Q: The target is a short chain dehydrogenase from Sphingomonadaceae, possibly one domain of it: MTTKYLIAFTNPVSVEQEQAYNDWYNGTHLPEVTALPGFRSAKRFKASASQLAGDPQFQYVALYELDDVETAVAALGKSAPDLTQTDTTAPEMQLIVVEEVFEHVPA

The starting binder is a nanobody: QVQLQESGGGLVQAGGSLRLSCAASGSISSFNLLGWYRQAPGKQRELVAVIVGGVTYYADSVKGRFTISRDNAKNTVYLQMDSLRPEDTAVYYCNARNWRNGRYDYWGQGTQVTVSS

Where do they meet?

A: With each chain numbered sequentially, the nanobody's CDR2 and framework lie against the target helix around Val73 and Gly77. CDR3 reaches target Trp24, His29 and the loop from Leu83 to Met93. These structures and all binding outcomes come from computer models, not measurements.

Q: Binder Arg100 touches target Thr10 and Trp24 and hydrogen-bonds to Tyr25, His29 and Thr86. Does Arg100 to Trp weaken binding?

A: No, it is predicted to strengthen it, and this becomes the working design. In a shifted pose, the tryptophan lies against target Trp24, His29 and Leu83, keeping the backbone bond to Thr86. These largely nonpolar surroundings probably suit a ring better than a charge.

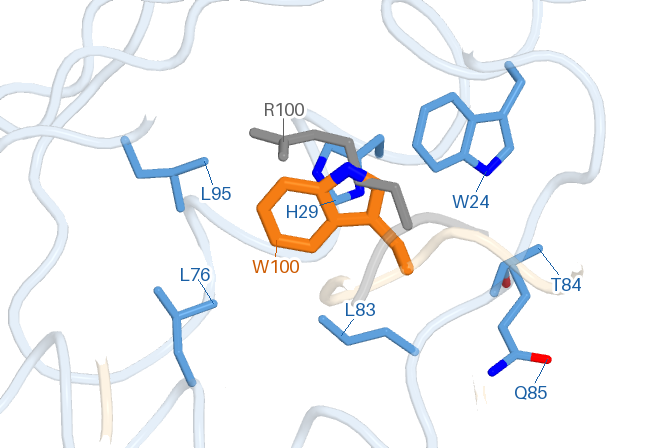
Arg100 to Trp near target Trp24, His29 and Leu83, with the old side chain gray, the new one orange and target residues blue. The close-ups each come from a single predicted structure, whose polar contacts are dashed; the discussion ignores those that don't recur across predictions.

Q: Binder Val50 grazes target Gly77, Arg97 contacts Ala80 and Pro81, and Asn101 hydrogen-bonds to Thr89. Is a mutant with Val50 to Gly, Arg97 to Phe and Asn101 to Tyr stronger or weaker than the working design?

A: Weaker, by prediction. It has no reliable pose, so contacts cannot show which substitution is responsible.

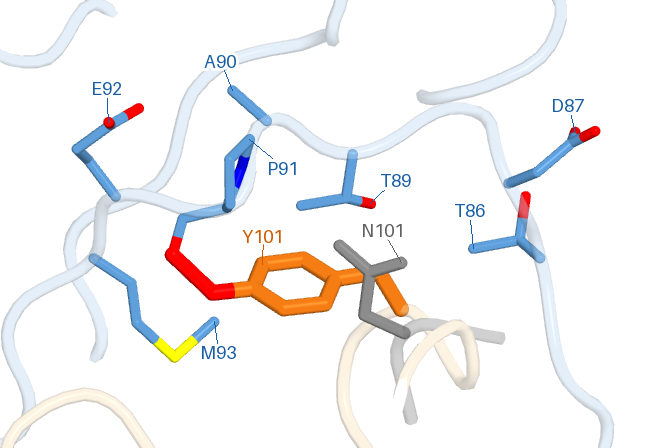
Asn101 to Tyr beside target Asp87, Thr89 and Pro91.

Q: Binder Tyr57 rests on target Glu70, Val73 and Ala74, and Arg103 bonds to Asp87's backbone. Would I regret ordering Tyr57 to Lys, Asn101 to Gly and Arg103 to Phe together?

A: Probably; predicted binding gets far worse. The placement is uncertain, though stripping a ring and two hydrogen-bonding side chains could plausibly loosen both loops.

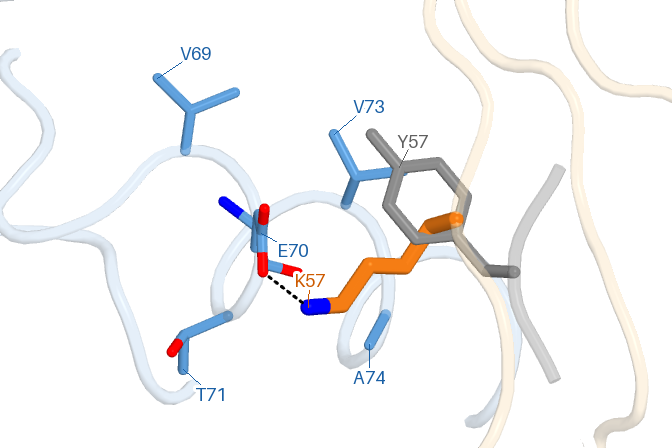
Tyr57 to Lys beside target Glu70, Val73 and Ala74.

Q: Does Tyr57 to Leu alone, on that same helix patch, weaken binding?

A: Yes, in the model it does. Leucine touches the same three residues, but the pose shifts and binder Asn101 loses a hydrogen bond to target Thr89. A flat ring may seat better on this helix than a branched chain.

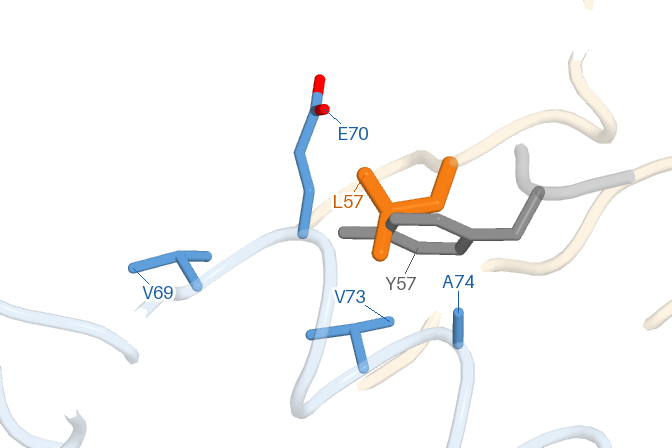
Tyr57 to Leu against target Glu70, Val73 and Ala74.

Q: Binder Arg97 sits at target Ala80 and Pro81, Trp100 at Trp24, His29 and Leu83, and Arg103 at Asp87. Is Arg97 to Leu with Trp100 to Pro and Arg103 to Lys stronger or weaker?

A: Neither; it is predicted to be about on par, so the working design stays. Leucine touches target Ala80, proline meets Trp24, His29 and Met93, and lysine stays on Asp87. Nonpolar contact and a retained positive charge may offset the lost hydrogen bonds.

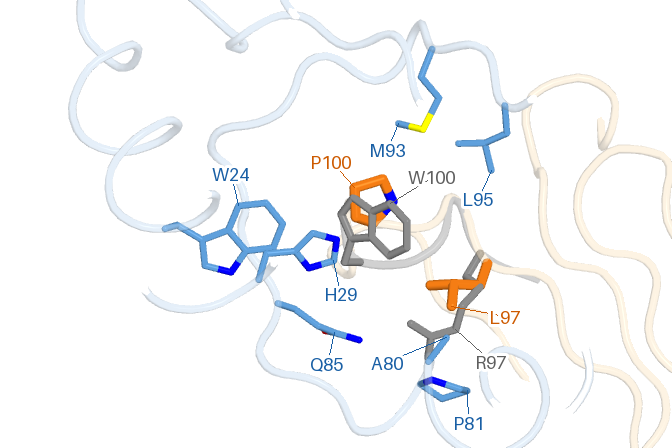
Trp100 to Pro and Arg97 to Leu, with target Trp24, His29, Ala80 and Met93.

Q: Binder Tyr104 leans on target Pro91. Would I regret Tyr104 to Lys?

A: Not really; expected binding is about unchanged. The pose shifts and the lysine only brushes target Gln85, suggesting that the ring contributes little here.

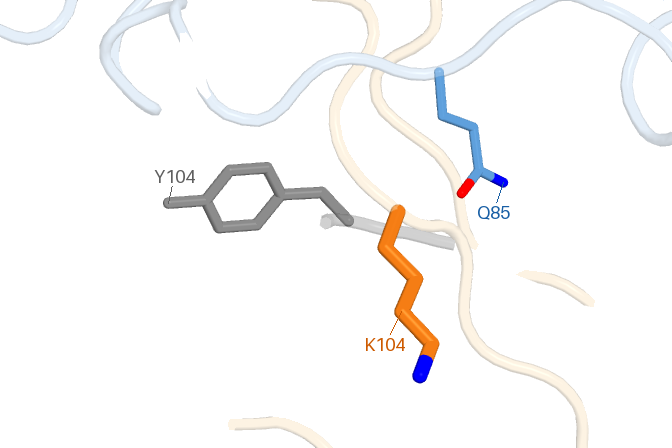
Tyr104 to Lys near target Gln85, with the old binder overlaid on the new pose.

Q: Binder Val52 touches target Val73, while Arg97 and Arg103 bond to the backbone of Ala80 and Asp87. Do Val52 to Asn, Arg97 to Ile and Arg103 to Gln weaken binding?

A: Yes, the predicted loss is large. No trustworthy pose emerges. Removing a nonpolar contact and both arginines may be too much, but their effects cannot be separated.

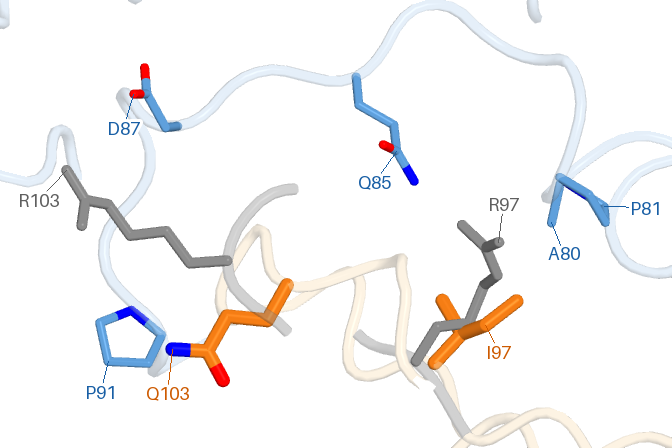
Arg103 to Gln and Arg97 to Ile, overlaid on the earlier pose near target Ala80, Pro81 and Asp87.

Q: Back at target Glu70, Val73 and Ala74, is the binder stronger or weaker with Tyr57 to Phe?

A: Neither, as modelled, so tyrosine stays. Phenylalanine covers target Val73, Ala74, Gly77 and Lys78. Given the leucine result, the ring seems to matter more than the hydroxyl.

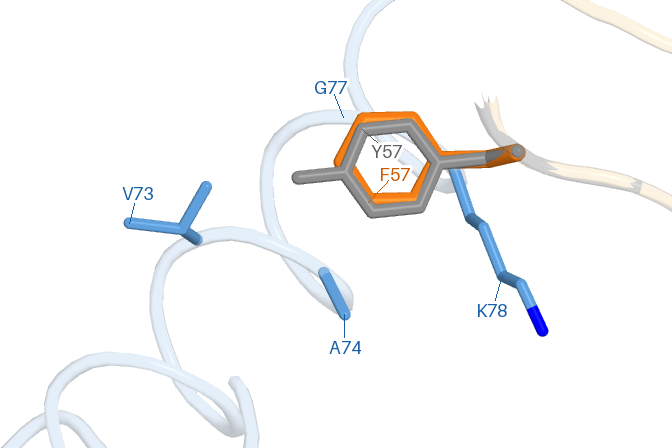
Tyr57 to Phe by target Val73, Ala74, Gly77 and Lys78, with the old binder overlaid.

Q: Binder Tyr57 lies on that helix, Asn101 bonds to target Thr89 and Arg103 to Asp87. Would I regret Tyr57 to His, Asn101 to Tyr and Arg103 to Gln?

A: Probably; computed binding gets worse. Histidine keeps target Val73 and Ala74, tyrosine touches Thr86 and bonds to Thr89's backbone, and glutamine touches Asp87 without a hydrogen bond. Binder Gly102 also loses its bond to target Thr86, so the loop may be less well anchored.

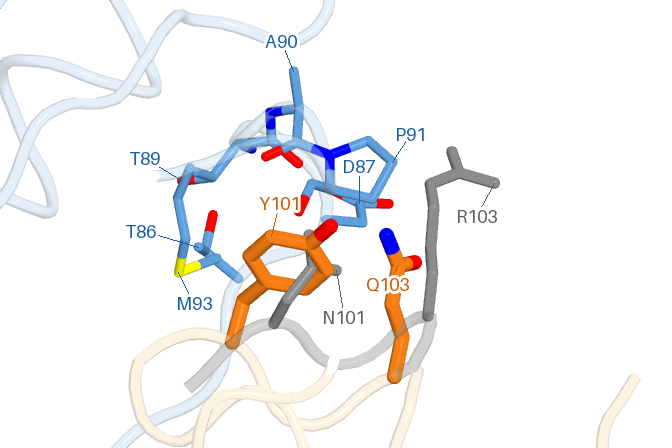
Asn101 to Tyr and Arg103 to Gln along target Thr86, Asp87 and Thr89.

Q: Binder Asp105 hydrogen-bonds to target Gln85. Does Asp105 to Glu weaken binding?

A: No, predicted binding looks unaffected, and aspartate stays. Glutamate keeps both the charge and the bond, which probably explains the tolerance.

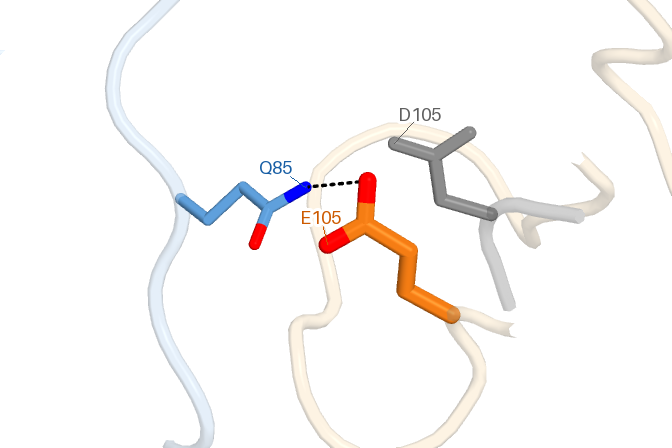
Asp105 to Glu beside target Gln85.

Q: Binder Gly102 makes a backbone bond to target Thr86. Is the Gly102 to Trp mutant stronger or weaker?

A: Much stronger, by prediction, and it becomes the working design. Tryptophan keeps that bond, gains a backbone hydrogen bond to target Gln85, and spreads over Gln85, Thr86 and Asp87. It likely covers surface that glycine leaves bare.

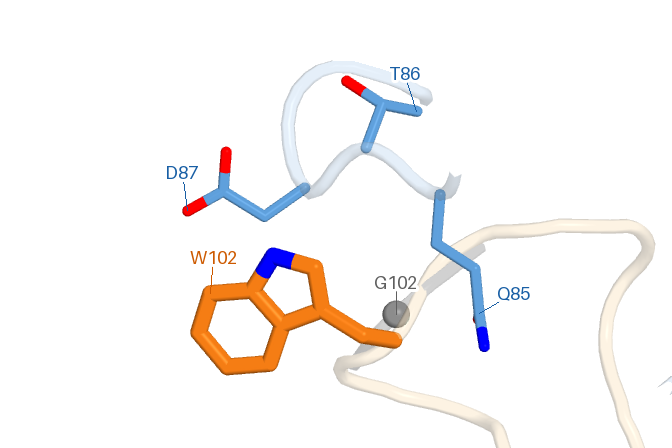
Gly102 to Trp over target Gln85, Thr86 and Asp87.

Q: Binder Trp99 contacts target His29, Leu76, Met93 and Leu95, Asn101 contacts Asp87 and Thr89, and Trp102 covers Gln85 to Asp87. Would I regret Trp99 to Ile, Asn101 to Leu and Trp102 to Gly?

A: No, predicted binding improves, and all three carry forward. The pose shifts, placing isoleucine on target Leu76, Ala80 and Leu83, and leucine on Thr10, Thr89, Pro91 and Met93. Glycine keeps the Thr86 bond, and binder Trp100 now reaches target Leu6. The two aliphatic side chains may let CDR3 settle into the nonpolar surface, though neither can be credited alone.

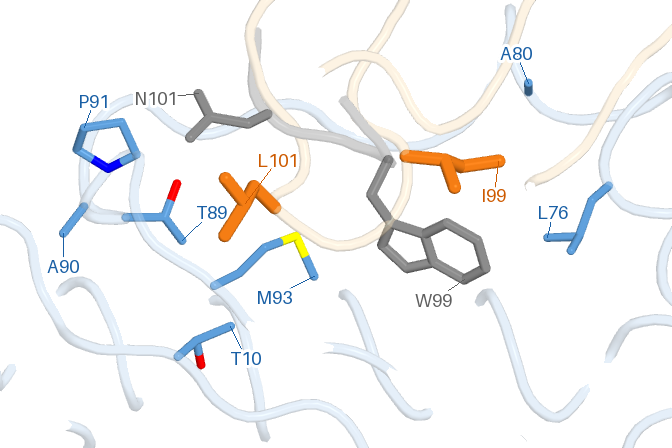
Asn101 to Leu and Trp99 to Ile among target Thr10, Leu76, Ala80 and Met93, with the old binder overlaid.

Q: Binder Thr56 now skims target Val73, Tyr57 touches Ala74 and Lys78, and Asp105 grazes Gln85. Do Thr56 to Gln, Tyr57 to Val and Asp105 to Tyr weaken binding?

A: Yes, greatly, in the prediction. Glutamine finds no lasting contact, valine touches target Glu70, Val73 and Ala74, and tyrosine hardly reaches Pro81. Binder Arg103 loses its bond to target Asp87. Losing the ring at 57 may contribute, as it seems to with leucine.

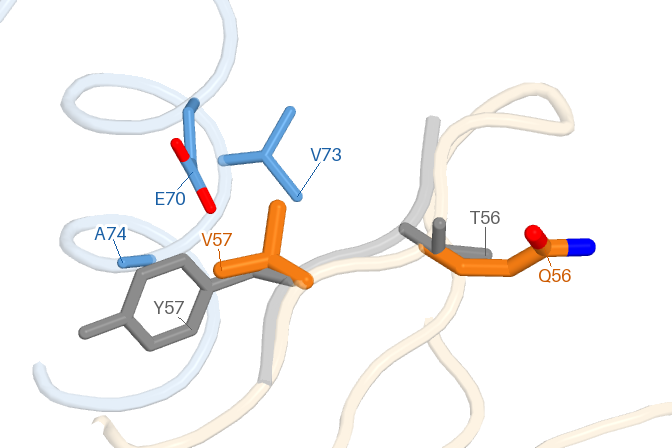
Tyr57 to Val and Thr56 to Gln near target Glu70, Val73 and Ala74, with the old binder overlaid.

Q: Binder Arg97 touches target Ala80 and bonds to its backbone. Is Arg97 to Phe alone stronger or weaker?

A: Far weaker, as modelled. The ring touches target Ala80 without the bond, and binder Ile99 loses target Ala80 and Leu83. Since the earlier Leu97 mutant holds up without that bond, the rigid ring may be disturbing its neighbors.

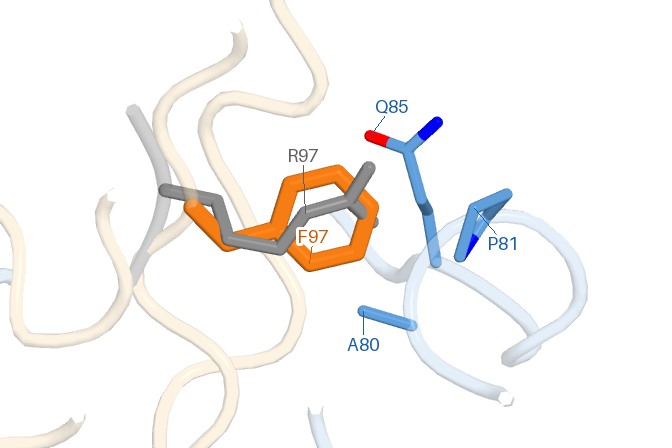
Arg97 to Phe near target Ala80, Pro81 and Gln85.

Q: Binder Ile99 nestles against target Leu76, Ala80 and Leu83. Would I regret Ile99 to His?

A: Probably; predicted binding falls sharply. Histidine leaves that patch for target Met93, and binder Trp100 loses target Phe39. A polar ring likely suits these nonpolar surroundings poorly.

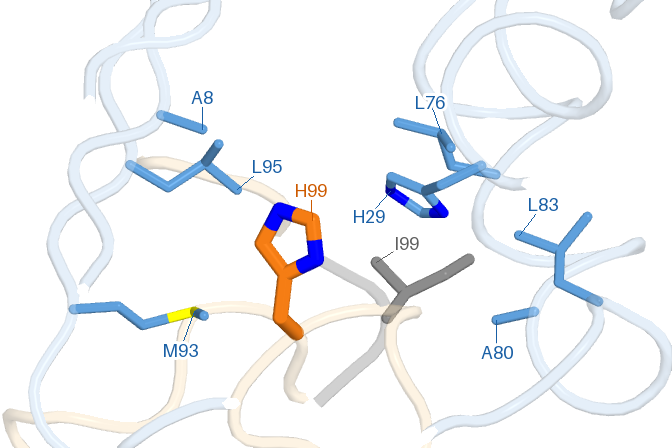
Ile99 to His among target Leu76, Ala80, Leu83 and Met93.

Q: Binder Val52 touches target Val73, Ile99 occupies that patch, and Leu101 meets Thr10, Thr89, Pro91 and Met93. Do Val52 to Ala, Ile99 to Trp and Leu101 to Asn weaken binding?

A: Yes, the computed drop is large. Alanine loses steady contact, tryptophan lies on target Leu6, Leu76 and Leu95, and asparagine only bonds to Thr89's backbone. Binder Trp100 returns toward target Trp24 and His29. This fits the aliphatic pair mattering, though the substitution at 52 clouds the comparison.

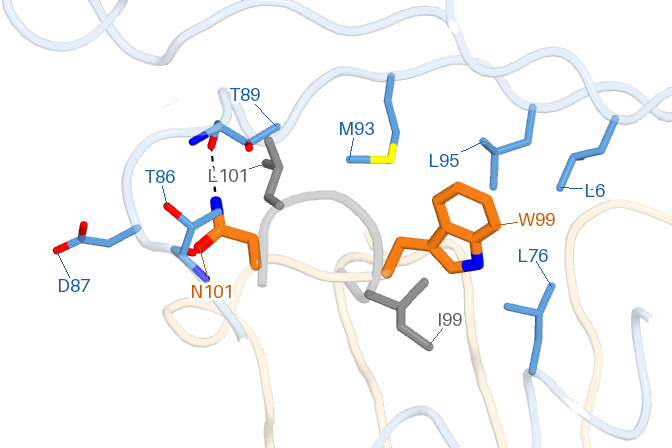
Leu101 to Asn and Ile99 to Trp near target Leu76, Thr89 and Leu95, with the old binder overlaid.

Q: Which design is best overall?

A: The one with Trp99 to Ile, Arg100 to Trp and Asn101 to Leu, predicted to bind far better than the start, with a confidently modelled interface: QVQLQESGGGLVQAGGSLRLSCAASGSISSFNLLGWYRQAPGKQRELVAVIVGGVTYYADSVKGRFTISRDNAKNTVYLQMDSLRPEDTAVYYCNARNIWLGRYDYWGQGTQVTVSS

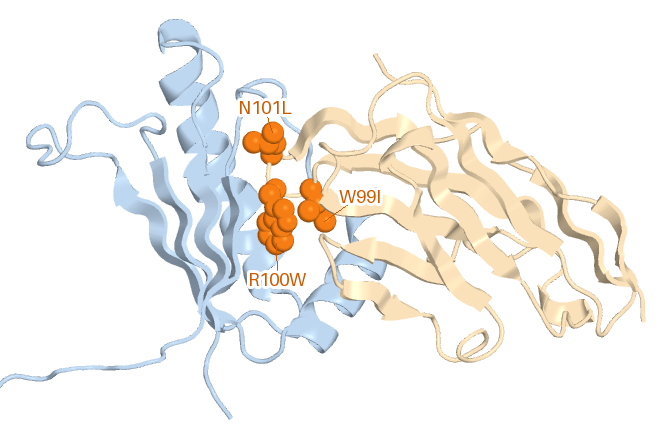
The final complex, with the target pale blue, the binder pale orange and side chains differing from the start as orange spheres.

Q: What does this target want from a binder?

A: The predictions favor a nonpolar CDR3 tip. Binder Ile99 covers target Leu76, Ala80 and Leu83; Trp100 sits among Leu6, Phe39, Tyr64, Leu76, Met93 and Leu95; and Leu101 lies by Thr10, Pro91 and Met93. Hydrogen bonds frame that tip, from binder Arg97 to target Ala80 and from binder positions 101 to 103 to the target's Gln85 to Thr89 stretch. Tryptophan at 102 helps the earlier loop but is untested alongside Ile99 and Leu101.

On the target helix, the models favor tyrosine or phenylalanine at binder position 57, with Val52 on target Val73. Binder positions 104 and 105 accept lysine and glutamate, respectively, in the earlier loop. The predictions argue against phenylalanine at 97, histidine at 99 and leucine at 57, and, less conclusively, against losing the positive charge at 103.